# Substitutions in a nanobody designed against an Xcc1710-like domain-containing protein

The starting design is a 114-residue nanobody (VHH), modelled with its CDR loops against a helix and a neighbouring strand of the target, an Xcc1710-like domain-containing protein from Pseudomonadota.

Starting design: QVQLVESGGGLVQAEGSLRLSCLVSGDRFNFLAMGWYRQAPGKQREFVARIILDVIPKYADSVRGRFTISKDNSKKTLYLQMGSLQPEDTAVYYCRLLGLFSYWGQGTQVTVSS

Target, possibly a single domain of the protein: MKIDLDTTPDDHYRIDAYQGGLISINGEHYTSSLIISPGKVIPDWPPSVFTDLASQHIEQIIQLKPEIIILGTGQQLYFPAPELIARIFEFEIGFEVMDTGAACRCYNLLASDKRNVAAGLIMIQP

Modelled complex:
Amino acid sequence: MKIDLDTTPDDHYRIDAYQGGLISINGEHYTSSLIISPGKVIPDWPPSVFTDLASQHIEQIIQLKPEIIILGTGQQLYFPAPELIARIFEFEIGFEVMDTGAACRCYNLLASDKRNVAAGLIMIQP
Amino acid sequence: QVQLVESGGGLVQAEGSLRLSCLVSGDRFNFLAMGWYRQAPGKQREFVARIILDVIPKYADSVRGRFTISKDNSKKTLYLQMGSLQPEDTAVYYCRLLGLFSYWGQGTQVTVSS
Repeated sequence: MKIDLDTTPDDHYRIDAYQGGLISINGEHYTSSLIISPGKVIPDWPPSVFTDLASQHIEQIIQLKPEIIILGTGQQLYFPAPELIARIFEFEIGFEVMDTGAACRCYNLLASDKRNVAAGLIMIQP
Repeated sequence: QVQLVESGGGLVQAEGSLRLSCLVSGDRFNFLAMGWYRQAPGKQREFVARIILDVIPKYADSVRGRFTISKDNSKKTLYLQMGSLQPEDTAVYYCRLLGLFSYWGQGTQVTVSS
């Protein structure tokens, strides 16, 4: 078997696995909410559950100057206040909201497509 | 694979009304936000109105009280009802969809004469 050279090298952060209470990124285990982008992982992102989410938490992601923001809302899909969504769009940033499992999968796809994506991942409760 | 087609523009007298439509074609209509922007000759494109998550719409101050944005999901159409039109409303009006990616229409001309 020959291994073709893929044009998508492993030079970015990828989510290996997720479950209640745990997200694994590049072999490291995280037990709190986090922000992930191709170039960095910010652990201990303050929202433990969706209802903790406030404007300063979204602003933290905006400051990474991503092309796209994905918000993972935990085990279930919840929509943030329209004002927070409007703020993101004022920066000409793409935005989508989904449960955290879907967000993990979506982040990996966009990052593998070499997109400048940042995901705020509220931890799935154990 | 999303296309936007604006229609309903034209020439209208001051104080008149027009209704713009934006037909969304393609494999999705579920966007977090939908809106209208406009560009007058020689000016930058500016925000007019938007709907986020089907809640109360937001308007530019210059059109508040005169314009109404709405949508019809079954027809995949976004609308802008424009009333009390003034010459300064003359512009090309663009439909915009916002979500993971952003899409623009080609625009429809609105000309308000005195």

Residues are numbered sequentially along each chain, not by an antibody scheme. In CDR1, L32 lies against target F79, F89, F95 and E96, and A33 touches target F89. In CDR2, I52, L53 and V55 together cover target F79, P82, I85 and A86. In CDR3, R96 forms a salt bridge with target E92, L98 rests on target F89, and G99 and L100 make main-chain hydrogen bonds with target F95. All structures and all effects on binding are computed, not measured.

Round 1. Versus the starting design, I52V is predicted to bind better. This CDR2 residue sits against P82, I85 and A86 of the target helix, and valine keeps those contacts while being one carbon smaller. Binder L32 also gains a contact with target I85. The shorter branched side chain may let the loops settle more closely around the helix. The variant becomes the working design, on which further substitutions are made.

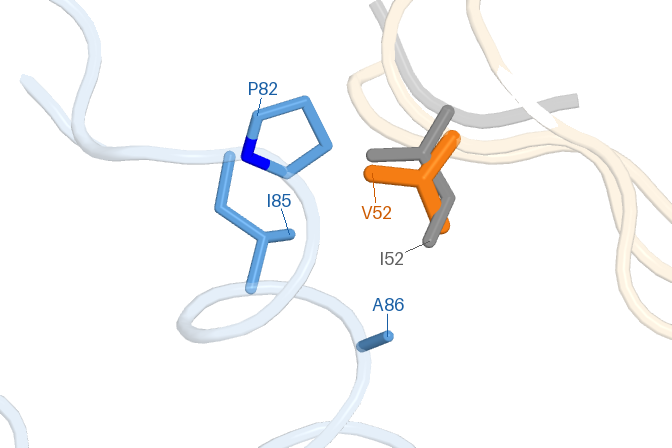
I52V beside target P82, I85 and A86, with the old side chain in gray, the new one in orange and target residues in blue. Dashes in these pictures mark polar contacts in a single prediction; the text counts only contacts that most of the models share.

Round 2. Given L53N, binding is expected to diminish. In the working design, this CDR2 leucine touches target P82 and I85, whereas asparagine retains only P82. A polar amide is probably a poor partner for this nonpolar surface, since it covers less of it and is costly to withdraw from water. Leucine stays.

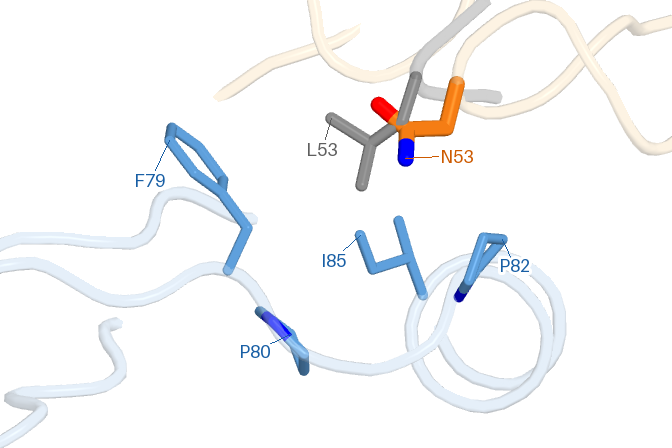
L53N with target F79, P80, P82 and I85.

Round 3. With L98P, modelled binding to the target gets much worse. Proline still touches target F89, but the CDR3 residues after it are rearranged. Binder G99 and L100 lose their main-chain hydrogen bonds to target F95, while L100 gains a backbone hydrogen bond to target E96 and a contact with target C106. Binder L32 also parts from target E96. The proline ring restricts the backbone and probably draws the loop out of its pairing with the strand. The substitution is dropped.

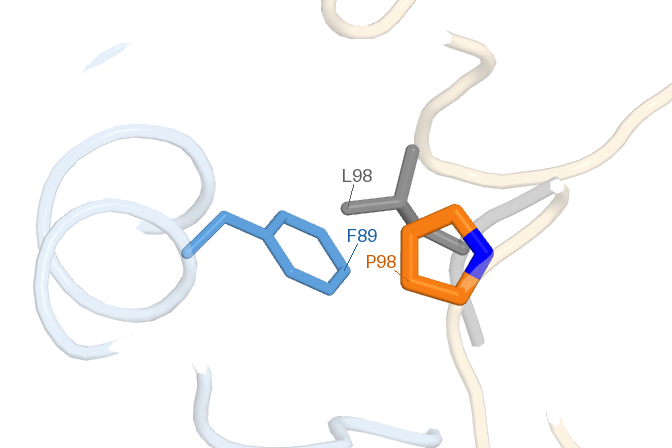
L98P next to target F89.

Round 4. I56L is predicted to make the nanobody hold the target much more tightly. Isoleucine at this CDR2 position has no stable contact with the target, but leucine reaches P82 and E83 on the target helix. The residues are isomers, so the gain is plausibly one of shape: moving the branch away from the backbone may let the side chain lie against the proline ring and the glutamate's nonpolar stem. I56L joins I52V in the working design.

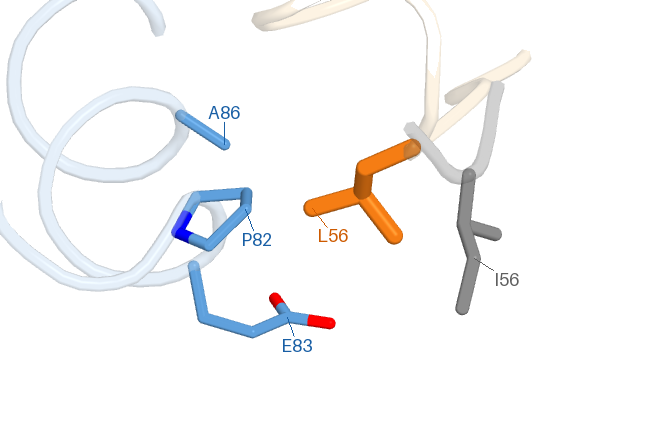
I56L with target P82, E83 and A86.

Round 5. Compared with the working design, K58Q+L98Q binds better in the prediction. In CDR2, K58 only grazes target A86, whereas Q58 rests against it and hydrogen-bonds to target E90. In CDR3, Q98 preserves the contact that leucine makes with target F89, so this site can accept a polar side chain. The new contacts are at position 58, but neither substitution is tested alone, and the gain cannot be assigned to either. Both are carried forward.

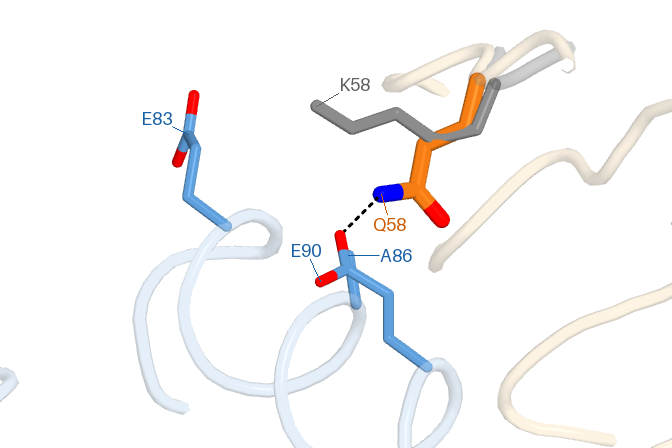
K58Q with target E83, A86 and E90.

Round 6. Given F101L, weaker binding is expected. The CDR3 phenylalanine lightly brushes target I68, L110 and R115, and leucine holds no lasting contact with any of them. Binder Q58 also loses its contact with target A86. The aromatic ring may contribute more than its marginal contacts suggest, or may support the shape of the loop. F101 is retained.

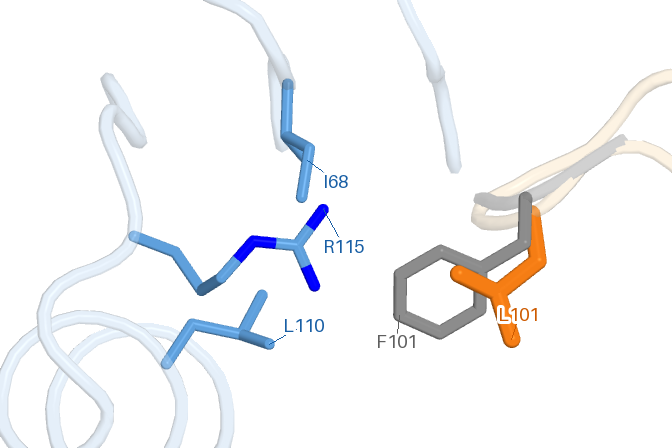
F101L with target I68, L110 and R115.

Round 7. In the case of L53M, computed binding stays about where it was. Leucine now touches target F79, P82 and I85, and methionine does the same. Elsewhere, binder L100 gains a contact with target L110, and binder Q58 loses its contact with target A86. Taken with L53N, the result suggests that position 53 needs a nonpolar side chain of sufficient reach, with some freedom of shape. The working design keeps leucine.

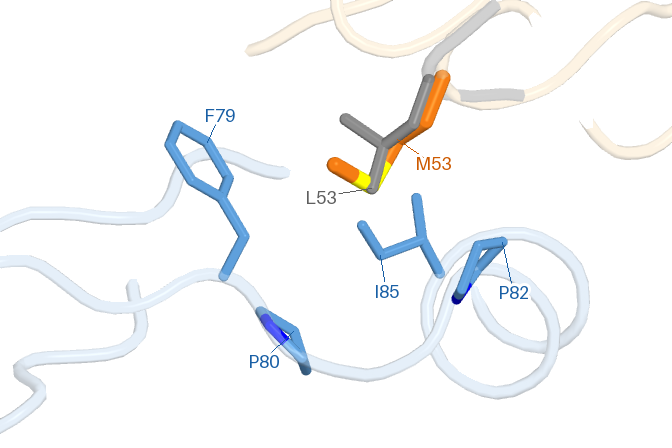
L53M beside target F79, P80, P82 and I85.

Round 8. L56G+L100D is predicted to make the nanobody bind far less tightly. The variant cannot be placed reliably on the target, so only the earlier contacts guide interpretation. Glycine removes the CDR2 side chain that lies on target P82 and E83. Aspartate puts a negative charge in CDR3 where leucine touches target E96, which is itself acidic. Lost packing, charge repulsion or both could be responsible, and the pair is discarded.

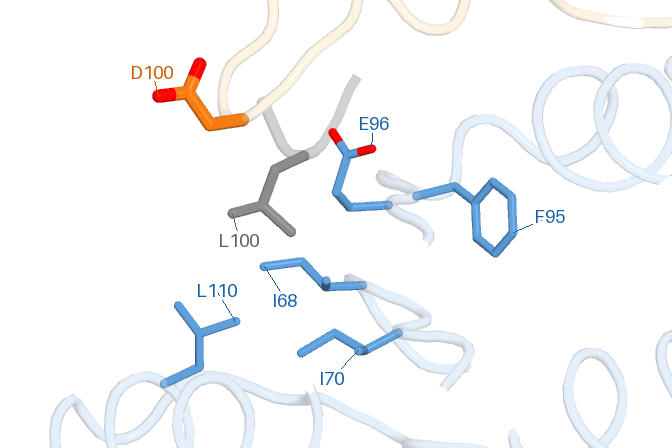
L100D, with the variant overlaid on the earlier design's pose, near target I68, I70, F95, E96 and L110.

Round 9. Versus the working design, R50D+G99L is computed to bind far worse. Again, no dependable bound arrangement emerges. In the working design, R50 of CDR2 lies against target F89, and G99 of CDR3 bonds to the backbone of target F95. Aspartate is shorter than arginine and reverses the charge near an acidic stretch of the target, while leucine adds bulk and removes glycine's backbone freedom. Either could disrupt the interface, and neither is kept.

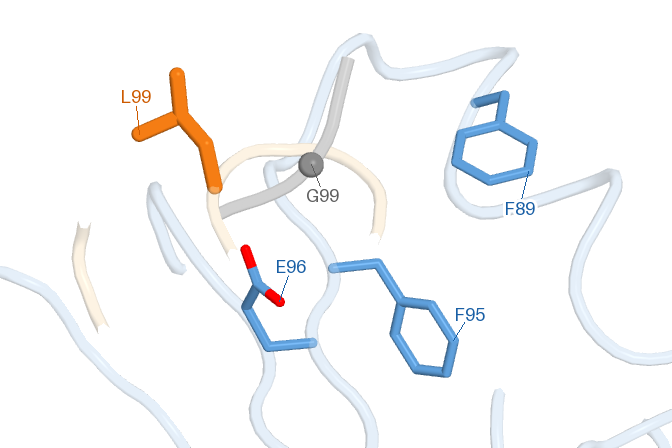
G99L with target F89, F95 and E96.

Round 10. Given N30G, the expected binding is essentially unaltered. Neither asparagine nor glycine at this CDR1 position makes a persistent contact with the target. The side chain therefore seems dispensable, and any added loop flexibility has no evident cost. With no gain to carry forward, N30 remains.

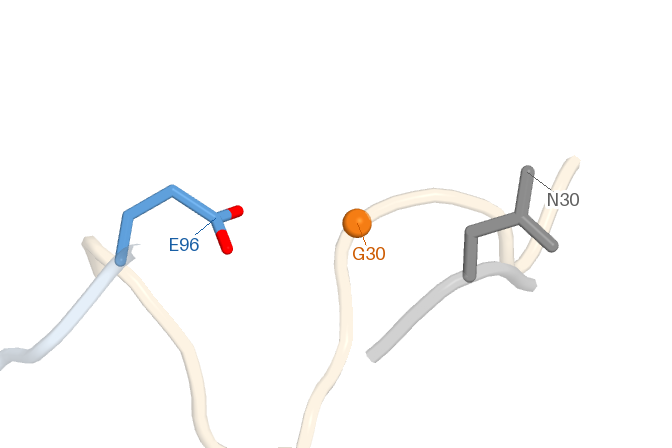
N30G shown with target E96.

Round 11. With R28T, predicted binding remains much as it was. This CDR1 residue has no stable partner on the target before or after substitution, which probably explains why its charge can be removed. Binder Q58 loses its contact with target A86, as it does in round 7, suggesting that this contact is easily broken and worth little. The working design is unchanged.

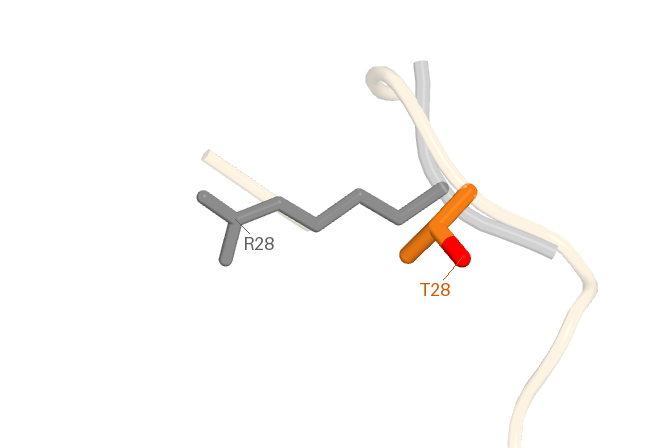
R28T, with no target residue near enough to be drawn.

Round 12. L100H makes the nanobody hold the target less tightly in the model. Histidine keeps the main-chain hydrogen bond to target F95 and the packing against target E96, and adds backbone and side-chain hydrogen bonding to that glutamate. Binder F101 also settles against target I68 and L110. These richer contacts do not explain the decline. One possibility is that partly burying a polar ring costs more than the new bonds return. L100 stays.

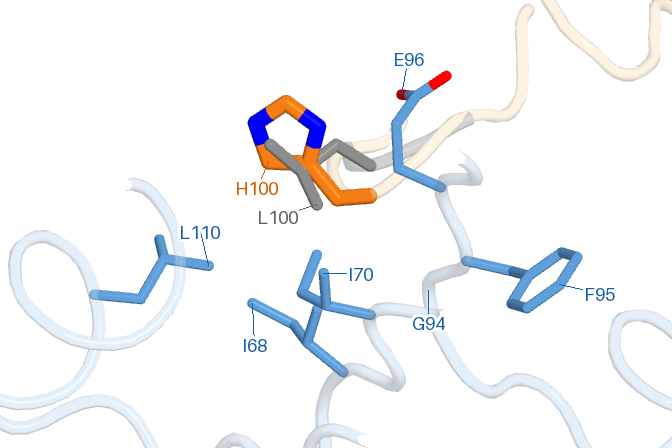
L100H among target I68, I70, G94, F95, E96 and L110.

Round 13. Relative to the working design, Q58T is predicted to bind about equally well. The shorter threonine loses both the contact with target A86 and the hydrogen bond to target E90. These interactions apparently add little, perhaps because water satisfies the same polar groups about as well. The gain in round 5 may therefore stem from removing lysine or from L98Q, although this remains unresolved. Q58 is kept.

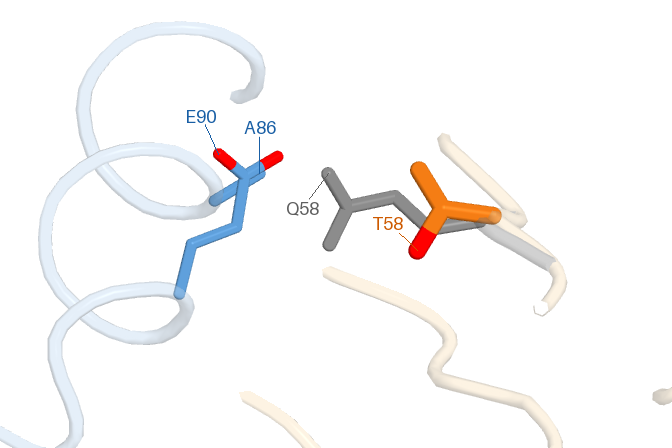
Q58T with target A86 and E90.

Round 14. Given L32F, binding is expected to be greatly diminished. Phenylalanine retains this CDR1 residue's contacts with target F79, I85, F89, F95 and E96, and extends to V97. However, the hydrogen bond from binder framework residue Y37 to target E92 disappears, as do the contacts of binder L53 with target F79 and binder Q58 with target A86. This ring may settle in a way that displaces other parts of the interface. The substitution is not adopted.

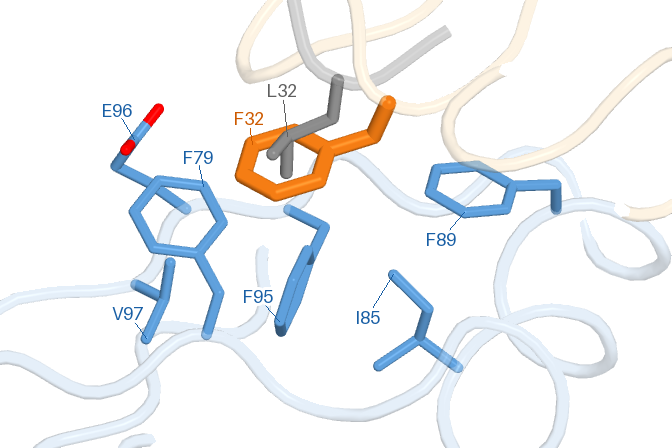
L32F among target F79, I85, F89, F95, E96 and V97.

Round 15. As for Q58N, modelled binding stays at about the same level. Asparagine carries the same amide as glutamine on a shorter stem, and no longer engages target A86 or E90. The result agrees with Q58T and strengthens the inference that position 58 need not touch the target. Glutamine remains in the working design.

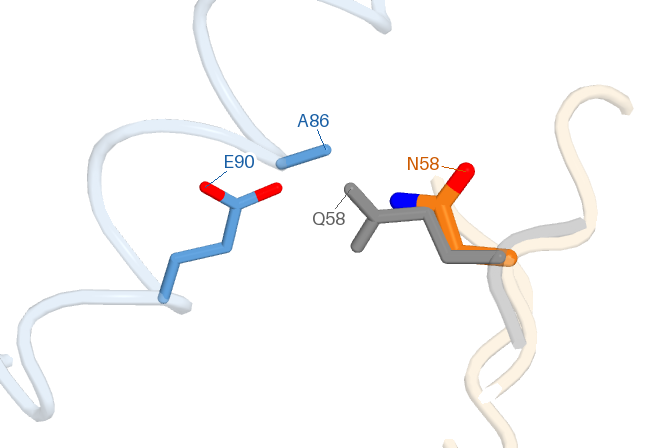
Q58N with target A86 and E90.

Round 16. L32Y+L53M is predicted to leave the nanobody bound about as tightly as before. Y32 touches the same target residues as F32 in round 14 and adds a hydrogen bond to target E96, while M53 keeps target F79, P82 and I85. Binder L100 gains target I68, binder Q58 loses target A86, and the bond from binder Y37 to target E92 survives. Ring size alone thus cannot explain the L32F result. The hydroxyl may orient the ring more favorably, or the flexible methionine may make room for it, but L32Y is not tested alone. Neither substitution is carried forward.

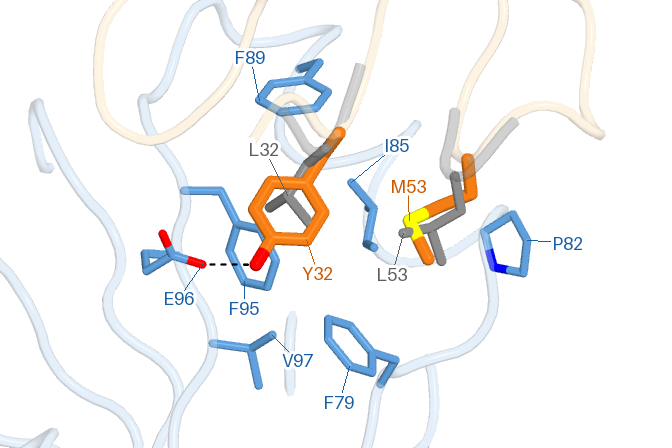
L32Y+L53M with target F79, P82, I85, F89, F95, E96 and V97.

Round 17. Versus the working design, G99Y+F101W is computed to bind much worse. Y99 keeps the main-chain bond to target F95 and adds packing and hydrogen bonding with target E96, while W101 lies against target I68 and R115. Binder L32, however, loses target I85 and E96. The enlarged CDR3 may gain its contacts by crowding CDR1 away from the target, though the share of each substitution is unknown. The pair is set aside.

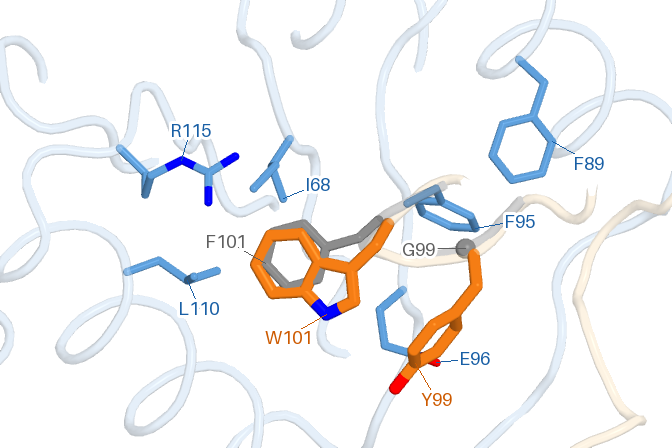
G99Y+F101W with target I68, F89, F95, E96, L110 and R115.

Round 18. Given F101P, the model expects reduced binding. Proline gives up the light contacts with target I68, L110 and R115, and binder G99 loses its main-chain bond to target F95. A new salt bridge from binder R28 to target E96 does not make up for this, nor does new packing of binder Y37 against target E92 and binder L100 against target I68. Loss of the aromatic ring may matter, as with F101L, and proline probably also distorts the strand pairing. F101 stays.

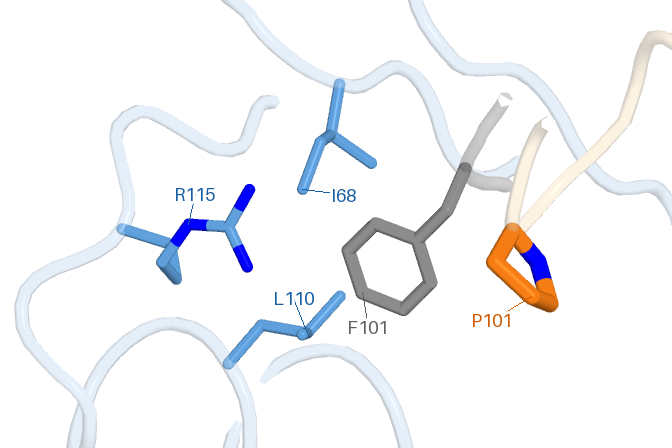
F101P with target I68, L110 and R115.

The best design overall is the one reached in round 5, carrying I52V+I56L+K58Q+L98Q. It is predicted to bind far better than the starting design, and its interface is modelled with confidence.

Final design: QVQLVESGGGLVQAEGSLRLSCLVSGDRFNFLAMGWYRQAPGKQREFVARIVLDVLPQYADSVRGRFTISKDNSKKTLYLQMGSLQPEDTAVYYCRLQGLFSYWGQGTQVTVSS

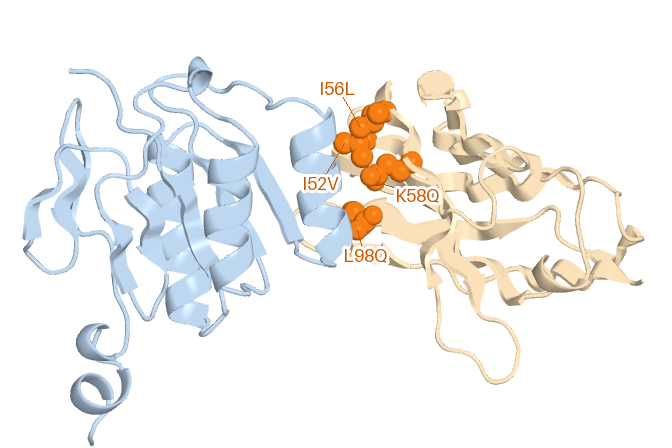
The whole final complex, with the target in pale blue, the binder in pale orange and the side chains that differ from the start as orange spheres.

Against this target, the predictions favor closely fitted nonpolar side chains over the surface formed by target F79, P82, I85, A86 and F89. In the binder's CDR2, that means valine at 52, leucine or methionine rather than asparagine at 53, and especially leucine rather than isoleucine at 56. Leucine at binder position 32 spans the target's helix and strand. Phenylalanine is strongly disfavored there, although tyrosine is tolerated alongside M53. Binder A33, R50 and Q98 surround target F89, and binder Y37 and R96 engage target E92, but their individual contributions are not established.

In CDR3, the predictions favor a backbone that pairs with target F95, with glycine at 99, leucine at 100 and phenylalanine at 101. They argue against proline at 98 or 101, histidine at 100 and leucine at 101. Acidic residues at binder positions 50 and 100, glycine at 56, bulky residues at 99 and tryptophan at 101 are also suspect, though each appears only in a paired substitution. Binder positions 28, 30 and 58 tolerate the smaller residues tried. Added contacts and hydrogen bonds do not by themselves raise predicted affinity, particularly when they come at the expense of the existing fit to the helix and strand.